Client: My target is glutaredoxin from Saprospirales: MRTHEREILIYYNPRASAHKKVIALAKGMGVPVRTFTFEQAPSTSTSWQQIIAALDIHPKQLLNKADPYYQEHIRGCDFSEECWIKVIQNNPELIKAPIALRGNKAILCEQATDIYKLQQENAKV

My starting nanobody, numbered sequentially like the target, is: QVQLVETGGGLVQPGGSLRLSCTASGFTSTSYWRTWYRQAPGKQRELVAVINPDGDFSNYTDSVRGRFTISRDNTKNMVYLQMNSLKPEDTAVYYCNVLLDPSWGQGTQVTVSS

Predicted structure:
């Protein structure tokens, strides 16, 4: 029986081994996986606007708040949404987790097993 | 070969309403997240609204939240933007797209003036 197939799109930091674990788990899910590093994409403020809207989060929630650069230069700042997006674009290494999209869902994979939230049979009642 | 055509723009007074339509041809768009953007003269293009494939989740930029509604009819391969309580700052060319697609159509002009 043929089922609907929807690929998993993942944005990630290639220097973070935790992000690569998410990709490895995704590839074991039996659907196509397409990946981009955060330096490759999203490359524009409009692309970031879309992703943040799909995640339904405040932009600052993308950032690793434990990072010394964040603590020294970013913590406590009251930026506009546009300025938060510029901070993200200029500091892709601060993005704390991969971003994955499939079908009806967009998720920030703060734990590697979060990728399984994109399994449609298991995700809906 | 993918074409997205925006229609329904026009001239309207402040407080008025318009409904924009997005027609897709050359592909079945029902499995994609869909977006509306706008661009005012001299400004950068900005996101207005996003809707997931099933239509059970949508989100909006703050300046239109509560006034604009994105919707879709997957039986007709159509996406809509209902714009209520229009303001002069809503004046722009409006574009529909697929999430993260770099290509843009011609858009439809919306002008709100007293």
């Amino acid at each position: 029986m043929r089922t609907h197939e929807r690929e998993i799109l993942i944005y990630y930091n290639p220097r973070a081994s935790a992000h690569k674990k998410v990709i490895a788990l995704a590839k074991g899910m039996g659907v196509p996986v397409r990946t981009f590093t955060f330096e490759q994409a999203p490359s524009t403020s409009t692309s970031w606007q879309q992703i943040i809207a799909a995640l339904d989060i405040h932009p600052k929630q993308l950032l690793n708040k434990a990072d010394p650069y964040y603590q020294e230069h970013i913590r406590g700042c009251d930026f506009s949404e546009e300025c938060w997006i510029k901070v993200i674009q200029n500091n892709p290494e601060l993005i704390k987790a991969p971003i994955a999209l499939r079908g009806n869902k967009a998720i920030l994979c703060e734990q590697a097993t979060d990728i399984y939230k994109l399994q449609q049979e298991n995700a809906k009642v | 070969q993918v074409q997205l055509v925006e229609t329904g723009g026009g001239l309207v007074q402040p407080g008025g309403s318009l409904r924009l339509s997005c027609t897709a041809s050359g592909f079945t768009s029902t499995s994609y997240w869909r977006t509306w953007y706008r661009q005012a003269p001299g400004k950068q293009r900005e996101l207005v609204a996003v809707i997931n494939p099933d239509g059970d989740f949508s989100n909006y930029t703050d300046s239109v939240r509560g006034r604009f509604t994105i919707s879709r009819d997957n039986t007709k391969n159509m996406v809509y933007l209902q714009m209520n309580s229009l303001k002069p700052e809503d004046t722009a060319v409006y574009y529909c797209n697929v999430l993260l697609d770099p290509s843009w159509g011609q858009g439809t002009q919306v002008t709100v003036s007293s």

Consultant: All the structures and outcomes here are computed predictions, and none has been measured.

Client: I need a binder at least as good as the starting baseline. Does the mutant with D54W and L100T clear that bar?

Consultant: No, it is predicted to fall far short. In the baseline, binder D54 in CDR2 hydrogen-bonds to target N104 and forms a salt bridge with target K124, while L100 in CDR3 rests against the target helix at S47, Q50 and I51. The mutant has no reliable pose. Tryptophan removes the charge and threonine offers less nonpolar surface, so either could be responsible.

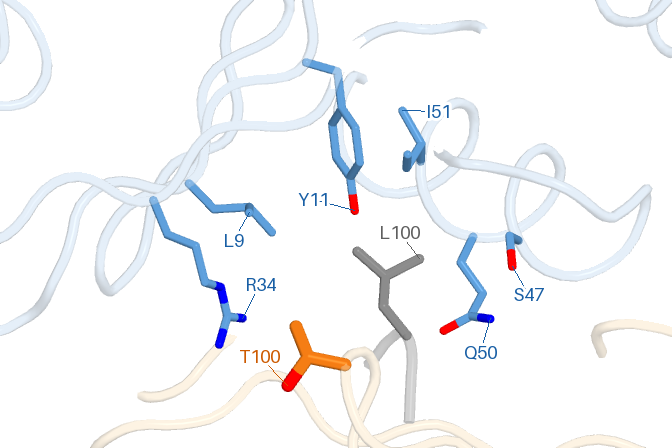
L100T is overlaid on the baseline pose near target Y11, S47, Q50 and I51, with the old side chain gray, the new one orange and target residues blue. Each close-up shows one of several predicted models, with close polar atoms joined by dashes; some don't hold up in repeat predictions, and the text doesn't count them.

Client: Were the binder to carry N59D and L100I, how would it fare?

Consultant: Likely far worse, with no dependable placement. Binder N59 in CDR2 hydrogen-bonds to target D56 and the backbone of target A53. Aspartate lacks the amide donor and would face another negative charge. Isoleucine branches closer to the backbone than leucine and may fit the helix poorly, but the effects can't be separated.

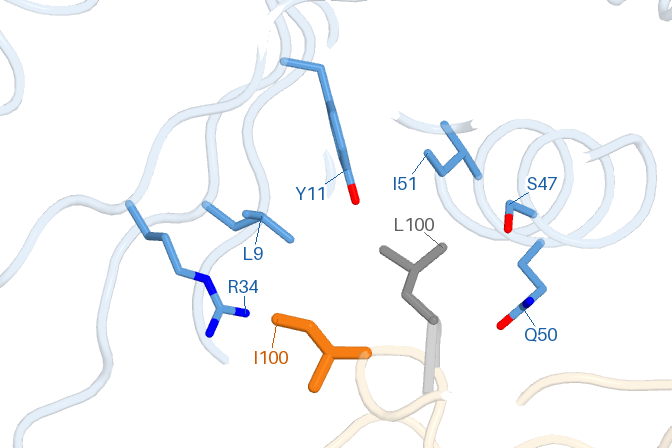
L100I is superimposed on the baseline pose beside target S47, Q50 and I51.

Client: Is this binder improved by P53T and F57L?

Consultant: It appears not; predicted binding worsens sharply. Both sit in CDR2, where P53 touches target G103 and N104, and F57 lies against target A54 and D56. Threonine may loosen the loop, and leucine lacks the ring's flat face, though the mutant's pose is too uncertain to confirm either idea.

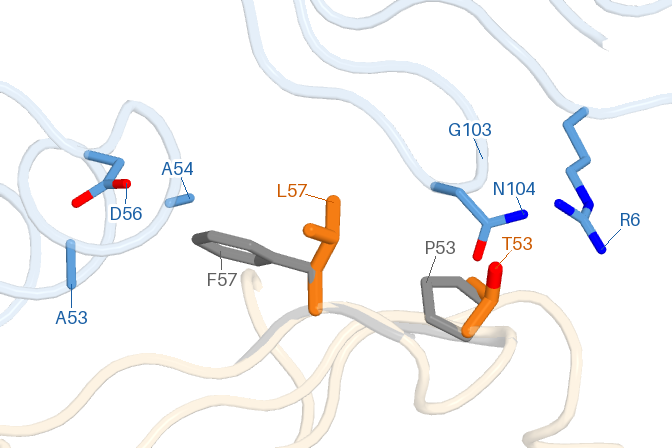
P53T and F57L are overlaid on the baseline pose near target A54, D56, G103 and N104.

Client: Does F57M alone make it a weaker binder?

Consultant: Yes, much weaker in the prediction. This change is enough to leave the complex without a convincing pose. Methionine is hydrophobic too, so I infer that the patch at target A54 and D56 prefers a rigid aromatic ring to a flexible chain.

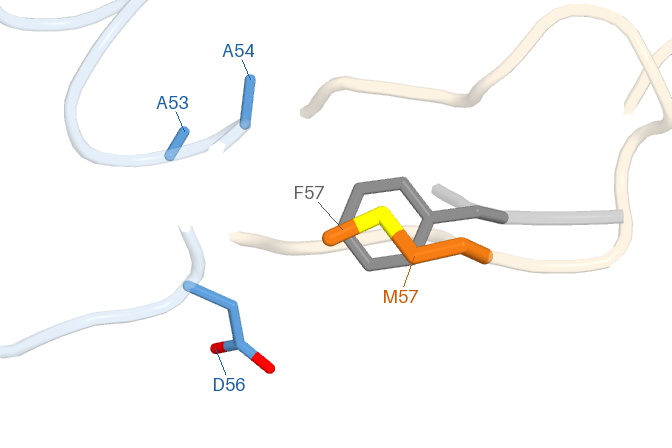
F57M is shown beside target A53, A54 and D56.

Client: How's binding affected by D54E with L100Y?

Consultant: Very negatively, as modelled, and no clear pose emerges. Glutamate keeps the charge, but its extra length could disturb the hydrogen bonding to target N104. Tyrosine may be too bulky where leucine meets target S47, Q50 and I51. Either could account for the drop.

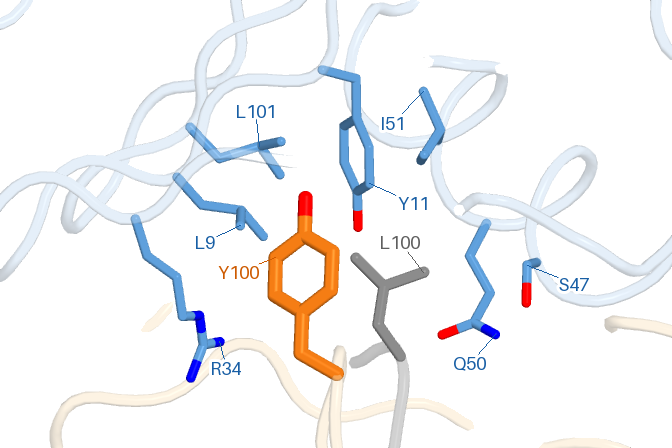
L100Y is laid onto the baseline pose near target Y11, Q50, I51 and L101.

Client: Compared with the baseline, does the version with binder changes D56P and F57N bind better?

Consultant: No, computed binding declines steeply. The binder's D56 has no lasting target contact, though proline could distort CDR2. F57N replaces the ring against target A54 with a small polar group. The mutant can't be placed reliably, which echoes F57M without clearing the proline.

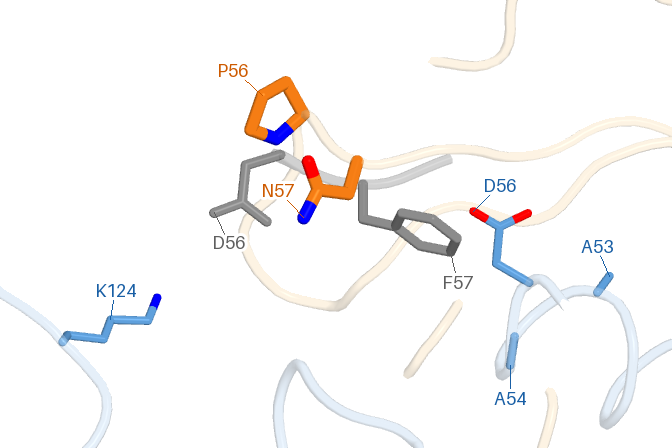
Binder D56P and F57N are overlaid on the baseline pose near target A53, A54, D56 and K124.

Client: Does the mutant with N52D and L99R at least match the baseline?

Consultant: No, it is expected to fall well below it. Binder N52 in CDR2 hydrogen-bonds to the backbone of target N104, and L99 in CDR3 leans on target Q50. Both changes put charge at neutral contacts, where shedding water could be costly. With no trustworthy pose, that remains a guess.

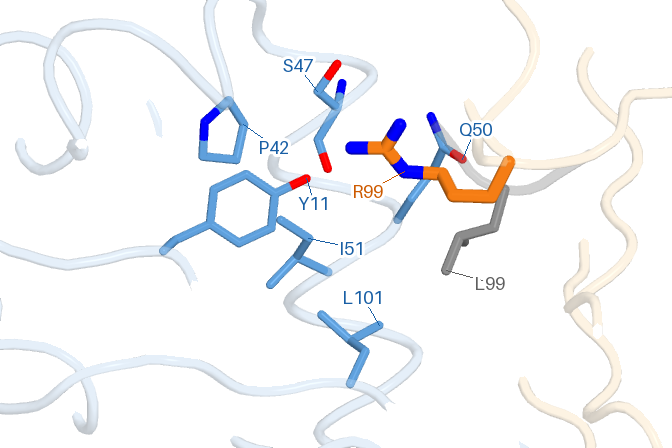
L99R is superimposed on the baseline pose near target S47, Q50, I51 and L101.

Client: How would the binder fare with T30S and P53L?

Consultant: Likely better, and this mutant becomes the baseline. In CDR1, T30 has no steady partner, whereas S30 hydrogen-bonds to target E7 and R34. Binder L53 still touches target G103 and adds a backbone-to-backbone hydrogen bond with it, plausibly because leucine has the backbone NH that proline lacks. Its backbone also bonds to target N104, and binder W33 gains a bond to the backbone of target R102. Neither change can claim the gain alone.

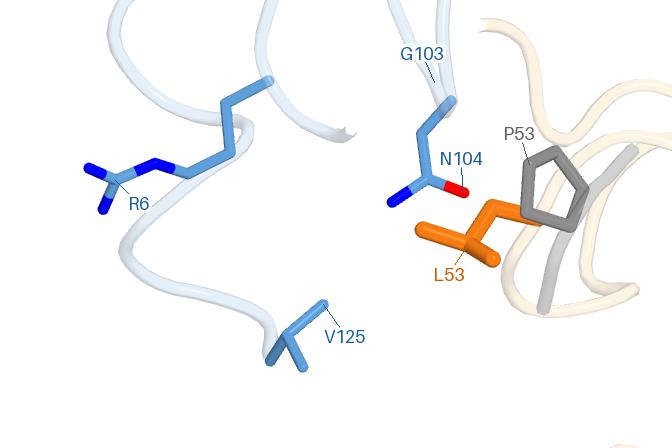
P53L is shown with target R6, G103, N104 and V125.

Client: Is that baseline improved by L53P and F57S?

Consultant: It appears not; modelled binding is far worse, and the binder sits differently. The restored proline touches target G103 and N104 without leucine's backbone hydrogen bonds. Binder S57 finds no lasting contact, where phenylalanine covers target A54 and D56. Both losses probably matter.

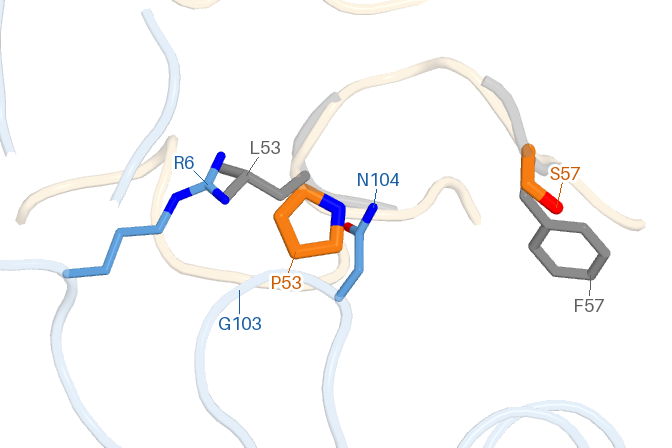
L53P and F57S are shown with target R6, G103 and N104, the old binder laid onto the new pose.

Client: Does S31Y weaken the binder?

Consultant: Yes, it is predicted to be weaker. Binder S31 in CDR1 has no regular contact, and tyrosine only grazes target T3. Although binder N52 gains a hydrogen bond to target N104, binder S30 lets go of target E7, and binder W33 loses its bond to target R102. The large ring may unsettle its neighbours for little return.

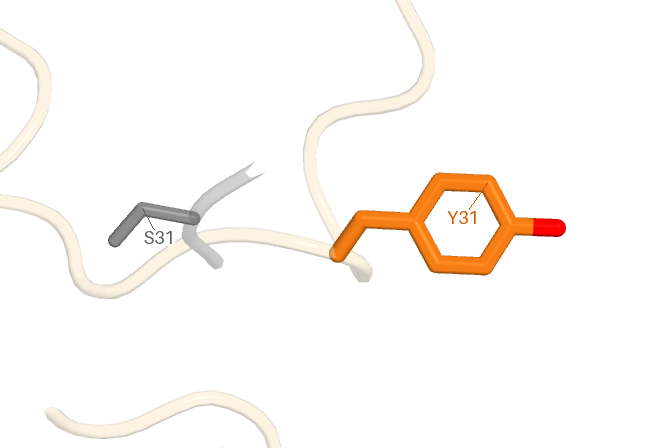
S31Y is shown with the old binder laid onto the new pose and no target residue close enough to draw.

Client: How's binding affected by D54N?

Consultant: Positively, by the prediction, so N54 joins the baseline. It keeps aspartate's packing and hydrogen bonds with target N104. Elsewhere, binder T35 gains contact with target Q50, while binder L53 loses its backbone bond to N104. These contacts don't clearly explain the gain. The outgoing aspartate has no salt bridge at this stage, so a neutral amide may be easier to bury.

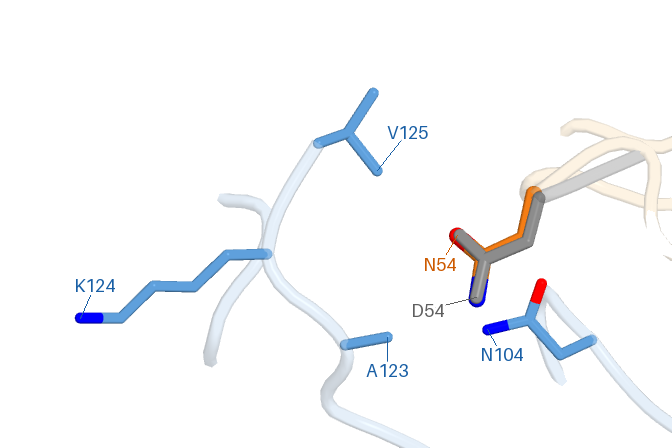
D54N is shown beside target N104, A123, K124 and V125.

Client: Against this baseline, does the version with S30A and L99T have improved binding?

Consultant: Yes, computed binding improves, and both changes are carried forward. Binder A30 gives up the hydrogen bond to target E7 and only brushes target R34, while the smaller, polar T99 still meets target Q50. Binder S29, Y32 and N59 gain packing against target H4, E5 and A53 respectively, though binder Y37 loses Q50 and binder L53 loses target R6. The benefit may come from CDR1 settling against the target's N-terminal helix, but neither change is isolated.

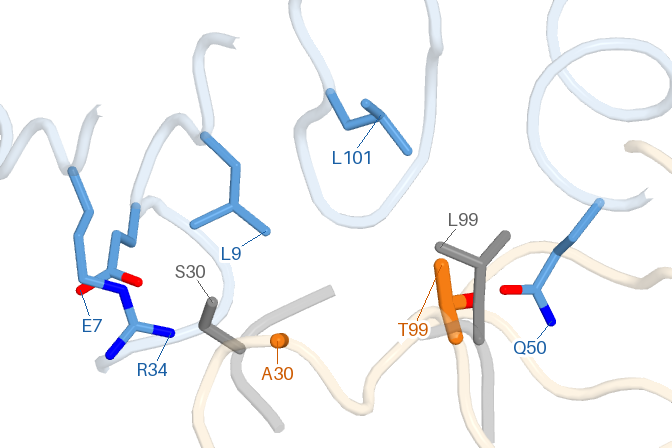
S30A and L99T are shown with target E7, R34, Q50 and L101.

Client: I need to hold that level. Does the mutant with T35Q and T99L manage it?

Consultant: No, it misses by a wide predicted margin and has no credible pose. Both binder threonines rest against target Q50. Earlier baselines tolerate L99, so suspicion falls on the longer glutamine crowding this spot, perhaps together with the leucine.

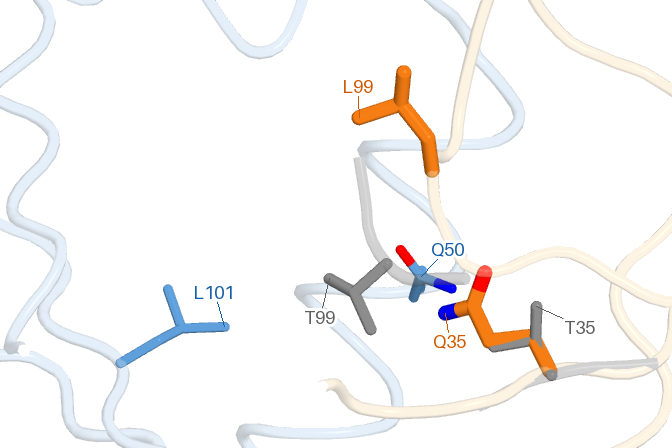
T35Q and T99L are overlaid on the baseline pose beside target Q50 and L101.

Client: Were it to carry L53A and N54D, how would it compare?

Consultant: Likely on par, so the baseline stays. Binder A53 loses contact with target E5 but keeps the backbone bond to target G103, suggesting that the backbone matters more here than side-chain size. Binder D54 leaves target N104 for a salt bridge with target R6, close to the like charge of target E121. CDR1 also trades packing on target H4 and E5 for contact with R6. Gains and losses may cancel.

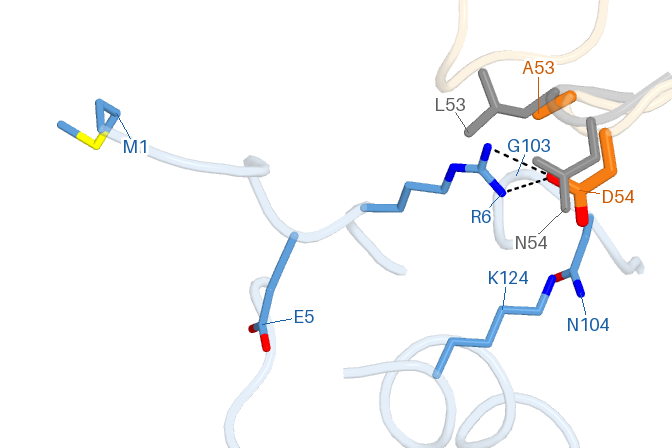
L53A and N54D are shown with target E5, R6, G103 and N104.

Client: Is the binder improved by W33F and L53P?

Consultant: It appears not; expected binding drops heavily, leaving no reliable pose. Binder W33 in CDR1 spans target A54, G103, N104 and K105 and hydrogen-bonds to the backbone of target R102. Phenylalanine is smaller and lacks the ring NH, while proline removes the backbone donor at binder position 53. Either could undo the hold on this target loop.

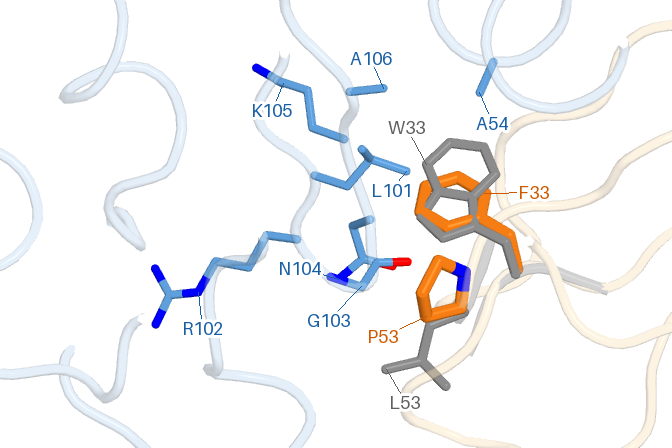
W33F and L53P are laid onto the baseline pose near target A54, R102, G103, N104 and K105.

Client: Does N52S make it a weaker binder?

Consultant: Yes, far weaker as modelled. Serine still touches and hydrogen-bonds to target N104, but asparagine's bond to that residue's backbone is gone. The pose shifts: binder W33 loses its bond to target R102, and binder S29 and Y32 slip from target H4 and E5. New packing on target R2 and N104 doesn't compensate. Asparagine's reach seems to keep the loops aligned.

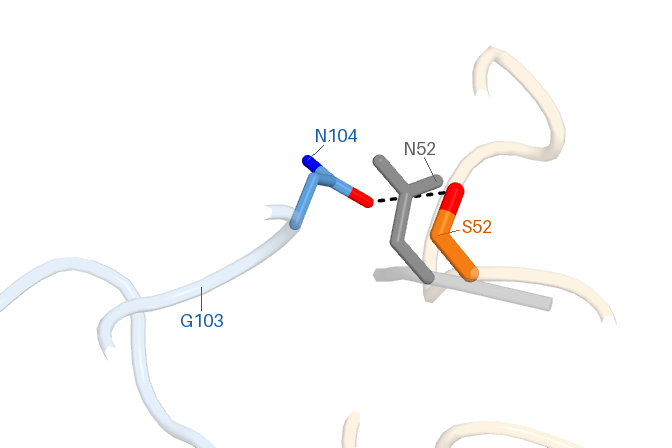
N52S is shown beside target G103 and N104.

Client: How's binding affected by Y32Q and T99Q?

Consultant: It isn't, really, in the prediction, and the baseline stands. Binder Q32 keeps contact with target E5 and exchanges target H4 for G103, while binder S29 also loses H4. Binder Q99 rests on target Q50 as threonine does. Both sites seem to accept glutamine, at least together.

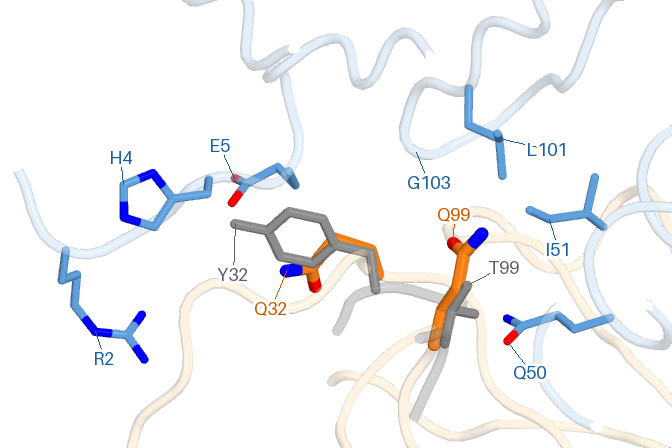
Y32Q and T99Q are shown with target H4, E5, Q50 and G103.

Client: Which design comes out best overall?

Consultant: The one carrying T30A, P53L, D54N and L99T. It is predicted to bind far better than the start, with a confidently modelled interface: QVQLVETGGGLVQPGGSLRLSCTASGFTSASYWRTWYRQAPGKQRELVAVINLNGDFSNYTDSVRGRFTISRDNTKNMVYLQMNSLKPEDTAVYYCNVTLDPSWGQGTQVTVSS

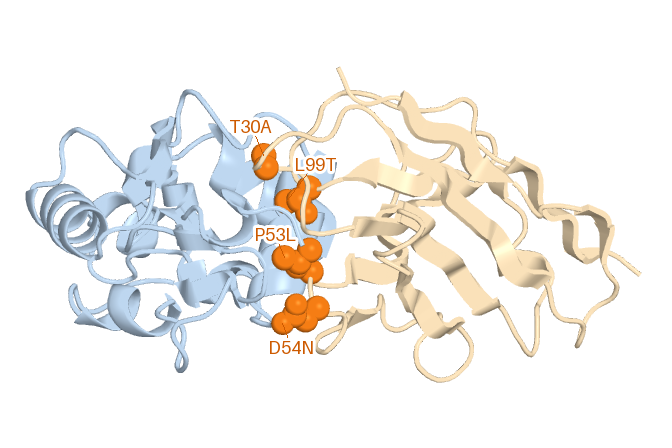
The final complex shows the target in pale blue and the binder in pale orange, with side chains that differ from the start as orange spheres.

Client: What does this target want from a binder?

Consultant: The predictions favor a grip on the target's G103–N104 loop and on its helix from T46 to A54. At the loop, they favor tryptophan at binder position 33 for broad packing and a hydrogen bond, asparagine at 52 to reach the target backbone, and a free backbone NH at 53, as leucine or alanine provides. Alongside L53, neutral asparagine is preferred to aspartate at 54.

Along the helix, the favored binder keeps aromatic F57, the amide of N59 and aliphatic L100, with compact threonines at 35 and 99. The evidence for 35, 59, 99 and 100 comes only from paired changes. Its framework residues Y37, R45, L47 and W104 add support around target T46 and Q49, while binder positions 30, 32 and 99 appear to allow some variety.

The predictions argue most directly against losing the binder's ring at 57, shortening 52 to serine or putting tyrosine at 31. More tentatively, they disfavor proline at 53, a smaller ring at 33, extra length at 35 or 54, charge at 52, 59 or 99, and replacing L100.